# Reviewing a minibinder for Baculoviral IAP repeat-containing protein 5-like

An arginine in a loop near the start of the target chain stands out from an otherwise helical site, where leucines and isoleucines mix with polar and charged side chains. The target was Baculoviral IAP repeat-containing protein 5-like from Euteleostomi, possibly one domain of it, and the binder had 64 residues and two helices. All structures and outcomes here came from computational prediction and scoring of the interface, with nothing measured.

Target sequence: MSEVPSRSSDKLLDYGRMYRLERRLETFKDWPFLEDCKCTPERMALAGFVHCPSESEPDVACCFFCLKELEGWEPDDDPWYEHAKRSPHCGFLNMKKDFDTLLATEFFKLEQQRLCIYIRKIGGQKIAQFREEVEQTRRNLQTLFSIAQYKDHSQPSPP

Starting binder: MSEKSKLLKDLMDIAIDILIFLDARLEIAKKSGDKELESITKSLMNIIFKIYFDLESQYLKENQ

Modelled complex:
């Protein structure tokens, strides 16, 4: 995954490849649970996850379809069960056919759902970030206004 | 990446931004009960959705 801010389309394009199990499995090369556990790379990939590690969180996994992120995995966690418990309406989990047997119309409907999920999540993140920036700007202006009023007691008004 | 590929990604990103805006407006229309606005917004989203997937298809073909 790109560590540099990427275009909104980049994740959509990358995750569009993740309908295929082998592509999801490839993402787990640095996954910390390999043996003596239920949450193996193979079972994680079967449950629809891709590995999304960060420097501080090596066990973050994200569903390519519903975008649910899960971390804090334990050896006895069943990936499919954990996914279904937290995202029971996930379109991937509720697929009735193998990907290779989907009709074009069925695939298109899934892609519409996947895109809608993505735009809602990204839109929510952009709105939250904008609100935080506005609030920080408001706080900065309040500070500057307070400083300006204090200094104004000794300075003439501009023309 | 080719100039065509960069243009296609730029257009895809624009379509995503439009969809983000329309989705926010759709939620407002639903909460307000404005059925006409809801229907129009859904129709616009469907148009942009089709444009996005056409651009995506072209992008994937360009980068095979």
């Amino acid at each position: 995954m790109s560590e540099v801010p990427s275009r909104s389309s980049d994740k959509l394009l990358d995750y569009g490849r993740m309908y295929r199990l082998e592509r999801r499995l490839e993402t787990f090369k640095d996954w910390p649970f390999l043996e003596d556990c239920k949450c193996t790379p193979e079972r994680m990939a079967l449950a629809g996850f891709v590995h999304c590690p960060s420097e501080s969180e090596p066990d973050v996994a994200c569903c390519f379809f519903c975008l649910k992120e899960l971390e804090g995995w334990e050896p006895d966690d069943d990936p499919w069960y954990e996914h279904a418990k937290r995202s029971p309406h996930c379109g991937f989990l509720n697929m009735k056919k193998d990907f290779d047997t989907l009709l074009a119309t069925e695939f298109f409907k899934l892609e519409q759902q996947r895109l809608c999920i993505y735009i809602r999540k990204i839109g929510g993140q952009k709105i939250a970030q904008f609100r935080e920036e506005v609030e920080q700007t408001r706080r900065n202006l309040q500070t500057l206004f307070s400083i300006a009023q204090y200094k104004d007691h000794s300075q003439p008004s501009p023309p | 990446m080719s100039e065509k590929s960069k243009l296609l990604k730029d257009l895809m990103d624009i379509a995503i931004d439009i969809l983000i805006f329309l989705d926010a407006r759709l939620e407002i229309a639903k909460k307000s009960g404005d059925k006409e606005l809801e229907s129009i917004t859904k129709s616009l989203m469907n148009i942009i959705f089709k444009i996005y997937f056409d651009l995506e298809s072209q992008y994937l073909k360009e980068n095979q």

Each trial changed binder residues in the reference, meaning the best design up to that point.

## Trial 1: Asp23→Ser and Tyr52→Gln

Asp23, on the binder's first helix, formed a salt bridge with target Arg120, while Tyr52, on its second, packed against target Leu12 and Leu115. The variant came out far behind in the prediction. It had no reliable pose, perhaps because a charge pair and an aromatic contact were removed together.

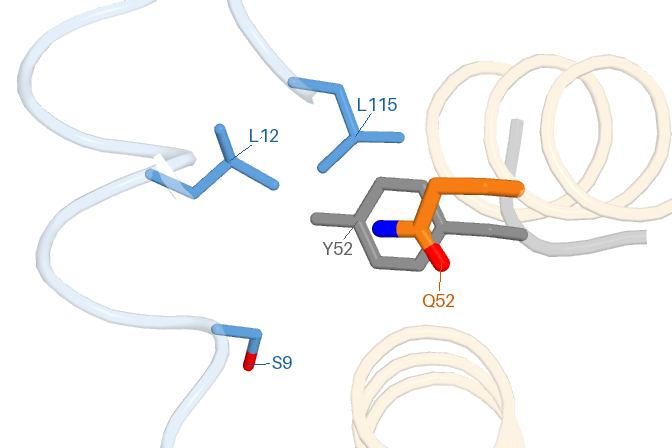
Tyr52→Gln near target Ser9, Leu12 and Leu115, with the old side chain gray, the new one orange and target residues blue. Here and below, any dashes link polar atoms that lie close in one sampled model; the text counts only contacts that most of the models share.

## Trial 2: Met12→Ser and Ile20→Glu

On the first helix, Met12 touched target Ser9 and Leu13, and Ile20 lay against target Ile119, Ile122, Gly123 and Lys126. By the score, this pair was greatly inferior. No dependable binding mode emerged. Serine offers little nonpolar surface, and glutamate probably suited the isoleucine patch poorly.

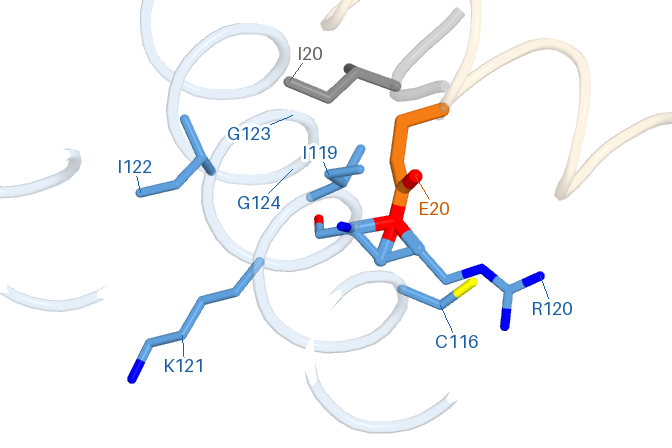
Ile20→Glu beside target Ile119, Arg120, Ile122 and Gly123.

## Trial 3: Ile20→Met and Phe49→Trp

Ile20 occupied that same patch, and Phe49, on the second helix, rested on target Gln112 and Leu115. The prediction put the variant well behind. Its placement was uncertain, although both replacements were hydrophobic. Either the longer chain or the larger ring may have fitted badly.

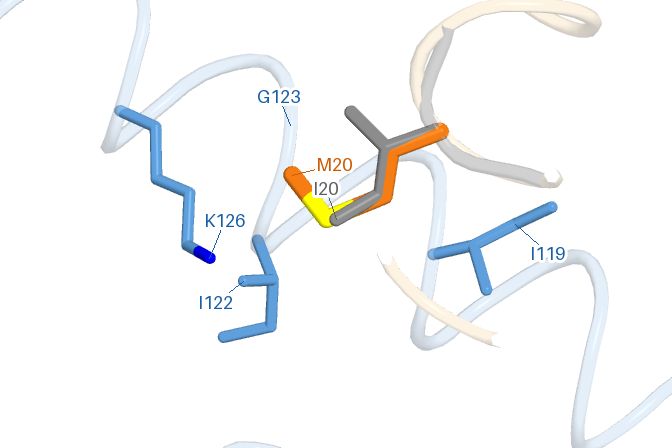
Ile20→Met, laid onto the earlier design's pose, with target Ile119, Ile122, Gly123 and Lys126.

## Trial 4: Asp10→His and Tyr52→Glu

Binder Asp10 paired with target Arg7, and Tyr52 spanned target Leu12 and Leu115. The result was inferior by a wide margin. His10 made no lasting contact, and Glu52 kept only Leu115. The binder picked up target Phe107 and Phe108 but loosened around Arg7 and Ser9. Losing the salt bridge and placing a charge against leucine were both plausible costs.

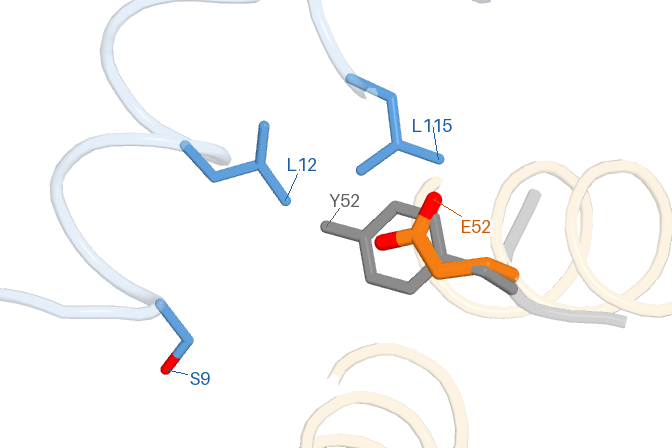
Tyr52→Glu with target Ser9, Leu12 and Leu115.

## Trial 5: Asp17→Glu and Ile20→Val

Asp17, on the first helix, only grazed target Lys126, which Ile20 also touched along with target Ile119, Ile122 and Gly123. The variant scored about level, and the reference stood. Glu17 formed a salt bridge with Lys126, while Val20 retained just the two isoleucines. The gain and loss may have cancelled, or both may have mattered little.

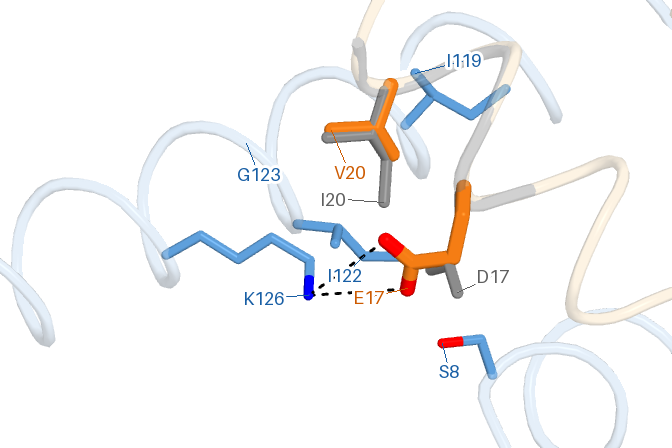
Ile20→Val and Asp17→Glu near target Ile119, Ile122, Gly123 and Lys126.

## Trial 6: Leu19→Ile and Tyr59→Thr

Leu19, on the first helix, contacted target Leu115 and Ile119. Tyr59, late in the second, covered target Leu13. These changes came out far behind in the prediction. Ile19 held only Ile119, and Thr59 scarcely reached Leu13, so thinner hydrophobic packing was a likely cause.

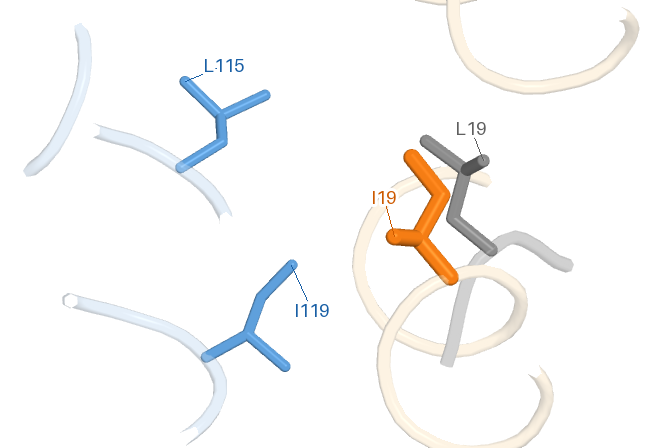
Leu19→Ile with target Leu115 and Ile119.

## Trial 7: Ile16→Val and Asp17→Gln

Binder Ile16 sat against target Ser8, Ser9 and Leu12, and its neighbor Asp17 brushed target Lys126. The score was much inferior to the reference's. The complex could not be modelled with confidence. Shortening the closely packed isoleucine seemed the likelier problem, though the lost charge could have contributed.

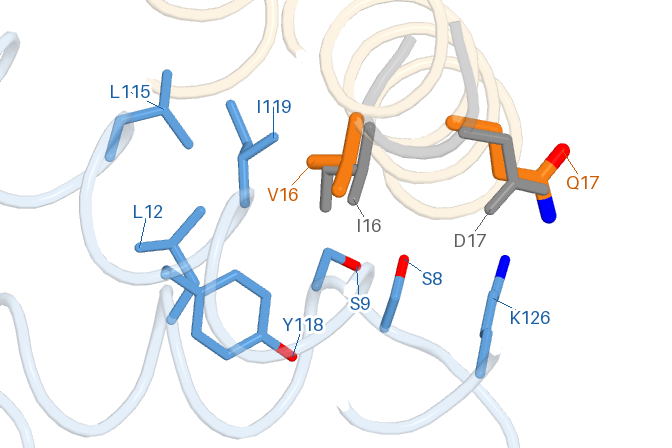
Ile16→Val and Asp17→Gln near target Ser8, Ser9, Leu12 and Lys126.

## Trial 8: Lys9→Leu and Ile20→Val

Lys9, early in the first helix, formed a salt bridge with target Asp10 but also pressed against the like-charged target Arg7. Ile20 lay on target Ile119, Ile122, Gly123 and Lys126. This variant came out ahead in the prediction and became the reference.

Leu9 still packed on Arg7, and Val20 kept all its partners except Gly123. Binder Asp23 gained contact with target Ile119, and Phe49 with target Cys116. Relief of charge repulsion may have outweighed the lost salt bridge. Val20 had brought no gain in trial 5, which pointed toward Leu9 without isolating it.

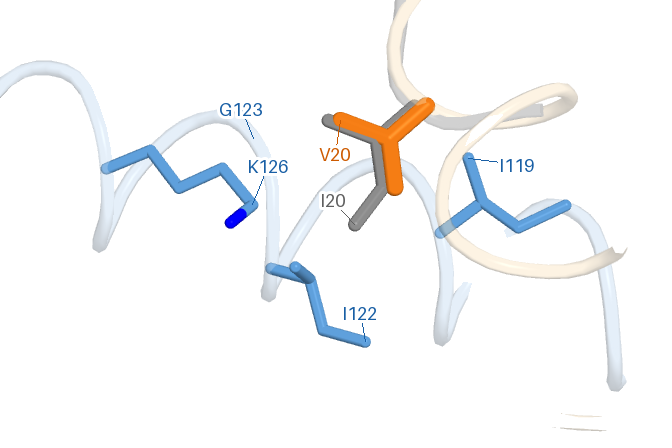
Ile20→Val against target Ile119, Ile122, Gly123 and Lys126.

## Trial 9: Leu19→Ile and Glu27→Ser

Leu19 touched target Leu115 and Ile119, while Glu27, farther along the first helix, paired with target Arg120. The design fell far behind in the prediction. It lacked a trustworthy pose. As in trial 6, isoleucine's branching near the backbone may have suited position 19 poorly, but here a salt bridge partner was also removed.

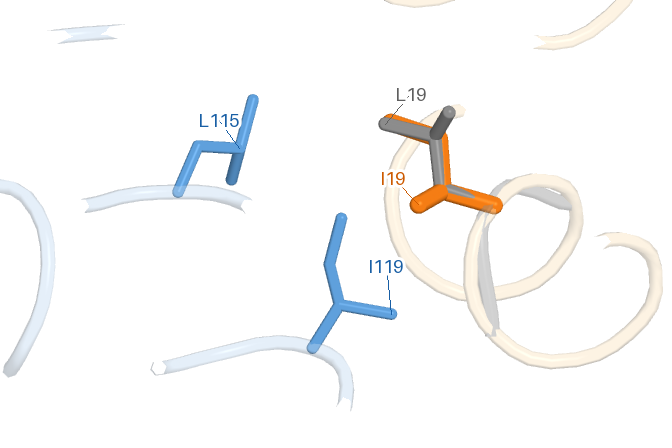
Leu19→Ile, laid onto the earlier design's pose, near target Leu115 and Ile119.

## Trial 10: Ile16→Val and Tyr52→Ile

In this reference, Ile16 contacted target Ser8 and Ser9, and Tyr52 contacted target Leu12 and Leu115. By the score, the variant was markedly inferior. Val16 kept only Ser8, Ile52 kept only Leu115, and Val20 left target Lys126. New polar contacts with target Ser8, Arg114 and Lys126 apparently could not make up for the reduced packing.

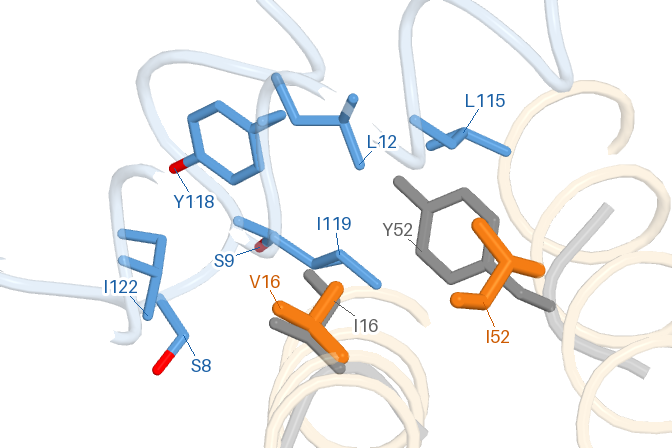
Ile16→Val and Tyr52→Ile near target Ser8, Ser9, Leu12 and Leu115.

## Trial 11: Val20→Ile and Phe53→Met

Val20 met target Ile119, Ile122 and Lys126. Phe53, on the second helix, leaned on target Glu111, Gln112 and Leu115. The prediction left this pair a long way behind. Ile20 regained Gly123, Met53 exchanged Gln112 for target Phe108, and Asp23 lost its contact with Ile119. The contacts did not explain so large a drop, though the missing flat, rigid ring was one possibility.

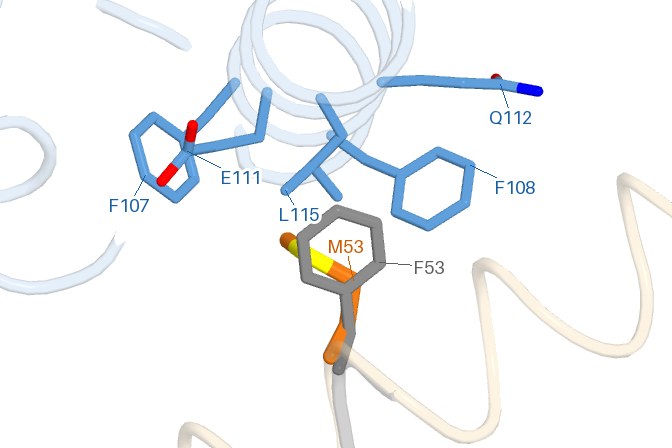
Phe53→Met among target Phe107, Phe108, Glu111, Gln112 and Leu115.

## Trial 12: Lys6→Arg and Phe49→Ile

Lys6, on the first helix, skimmed target Arg7, and Phe49 packed against target Gln112, Leu115 and Cys116. The variant proved superior by the score, and both changes were carried forward. Arg6 remained peripheral, while Ile49 kept Gln112 and Leu115. A smaller side chain may have seated better there, consistent with trial 3, although the contacts showed no clear gain.

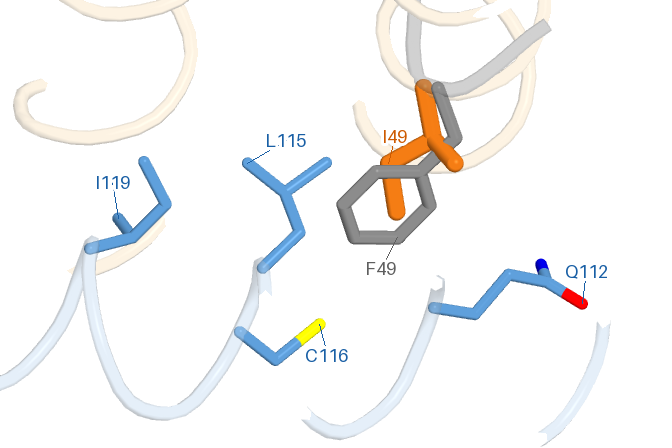
Phe49→Ile beside target Gln112, Leu115, Cys116 and Ile119.

## Trial 13: Ala24→Ile and Ser43→Ala

Neither Ala24 on the first helix nor Ser43 on the second had a stable contact with the target. Together the changes came out ahead in the prediction, giving a new reference. Ile24 lightly touched target Gly123 and Ile127, Ala43 stayed clear of the target, and Glu27 lost its packing on target Arg120 but kept the salt bridge. A slightly extended hydrophobic edge or alanine's preference for helices could have helped.

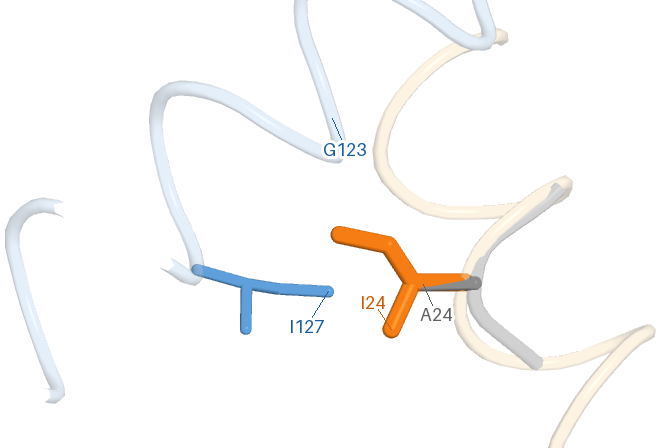
Ala24→Ile near target Gly123 and Ile127.

## Trial 14: Arg25→Lys and Ser57→Ala

Arg25 on the first helix and Ser57 on the second made no persistent target contacts. The score was essentially unchanged, so neither change was kept. The replacements also stayed off the target, and although Glu27 packed on target Arg120 again, that seemed to matter little.

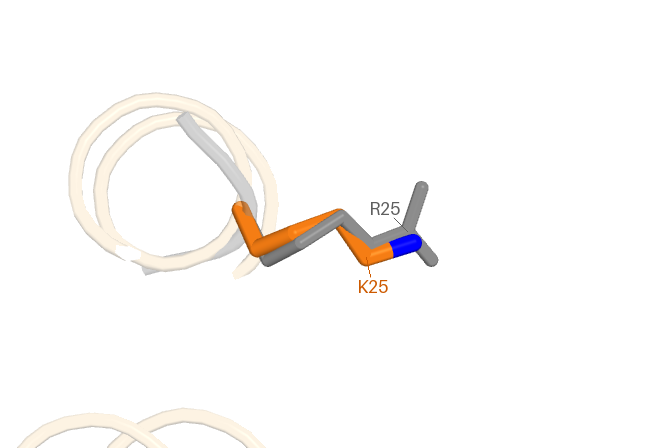
Arg25→Lys, with no target residue close enough to be drawn.

## Trial 15: Phe21→Pro and Glu27→Gln

Binder Phe21 had no regular partner on the target, whereas Glu27 formed a salt bridge with target Arg120. This design was far inferior by the score. Pro21 remained out of contact, and neutral Gln27 hardly touched Arg120. Proline may have distorted the first helix, so the drop could not be assigned to the lost charge alone.

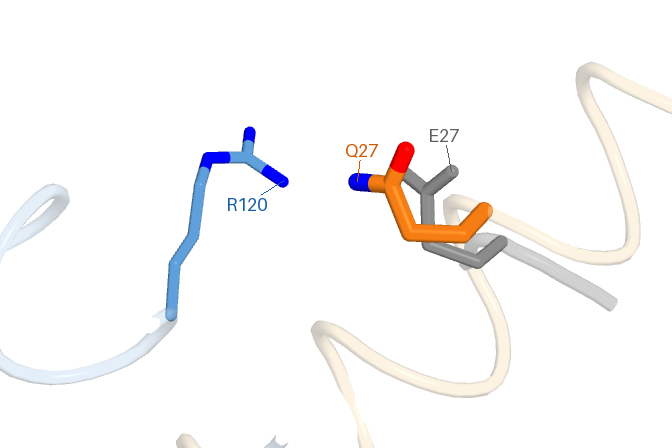
Glu27→Gln beside target Arg120.

## Trial 16: Lys4→Leu and Gln64→Ala

Lys4, near the start of the first helix, and Gln64, in the binder's terminal loop, both lacked consistent target contacts. The variant came out far behind in the prediction. No convincing pose was found, a result that the original contacts did not explain.

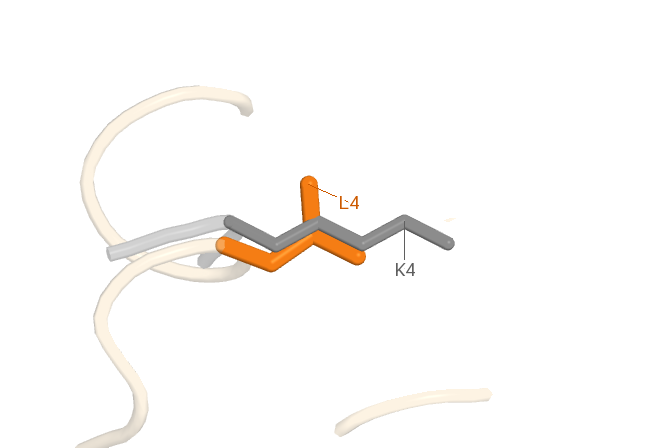
Lys4→Leu, laid onto the earlier design's pose, with no target residue near enough to be drawn.

## Trial 17: Arg6→Glu and Ile16→His

Arg6 only brushed target Arg7, while Ile16 nestled among target Ser8, Ser9, Leu12 and Ile119. The score placed the variant as greatly inferior. Its position on the target was unresolved. A polar ring probably fitted the snug space at position 16 badly, whatever attraction Glu6 might have offered Arg7.

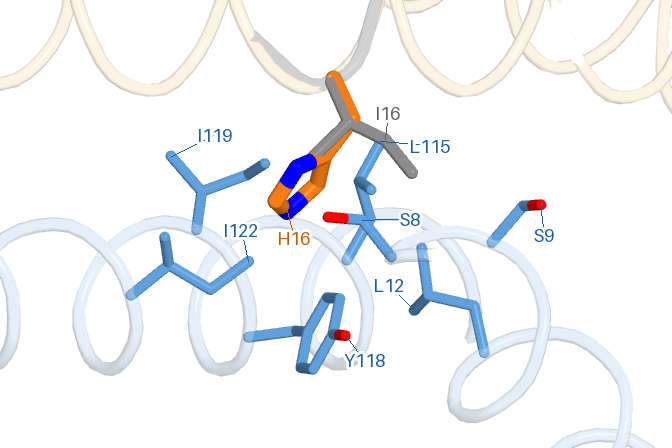
Ile16→His, laid onto the earlier design's pose, near target Ser8, Ser9, Leu12 and Ile119.

## What the predictions favor for this target

The best design came from trial 13 and carried Lys6→Arg, Lys9→Leu, Ile20→Val, Ala24→Ile, Ser43→Ala and Phe49→Ile. It came out far ahead of the start in the prediction, with a confidently modelled interface.

Final binder: MSEKSRLLLDLMDIAIDILVFLDIRLEIAKKSGDKELESITKALMNIIIKIYFDLESQYLKENQ

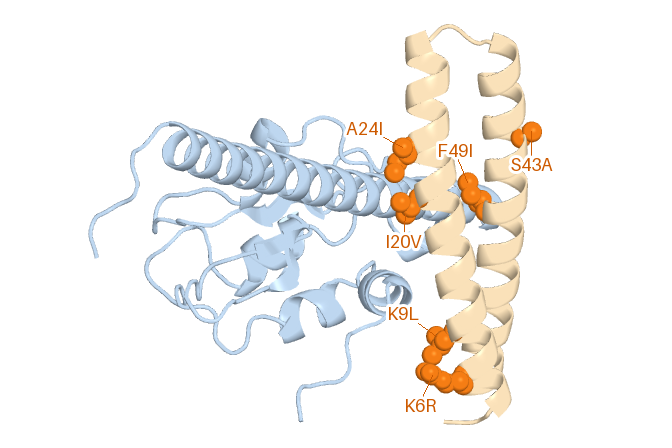
The whole final complex, with the target pale blue, the binder pale orange and side chains that differ from the start as orange spheres.

The predictions favored a closely fitted hydrophobic center. Binder Ile16, Leu19 and Val20 covered target Ile119 and the surface around it, with Ile24 at the edge. Ile49, Tyr52 and Phe53 gathered on target Leu115, with Tyr52 also reaching target Leu12, while Met12 and Tyr59 covered target Leu13. Compact aliphatic side chains suited positions 20 and 49, and the best design retained rings at 52, 53 and 59.

Acidic residues flanked that center. Binder Asp10 and Asp13 paired with target Arg7, and Asp23 and Glu27 with target Arg120. Asp13, never varied, also hydrogen-bonded to target Ser9. Neutral leucine at binder position 9 appeared preferable to lysine beside Arg7.

Since every trial paired its changes, the cautions for individual positions remain inferences. The predictions argued against removing the acids at 10, 23 and 27, putting polar or charged groups into the hydrophobic center, and placing proline within the first helix. They also disfavored trimming Ile16, using isoleucine at 19 or tryptophan at 49, and giving up the aromatic rings at 52, 53 and 59.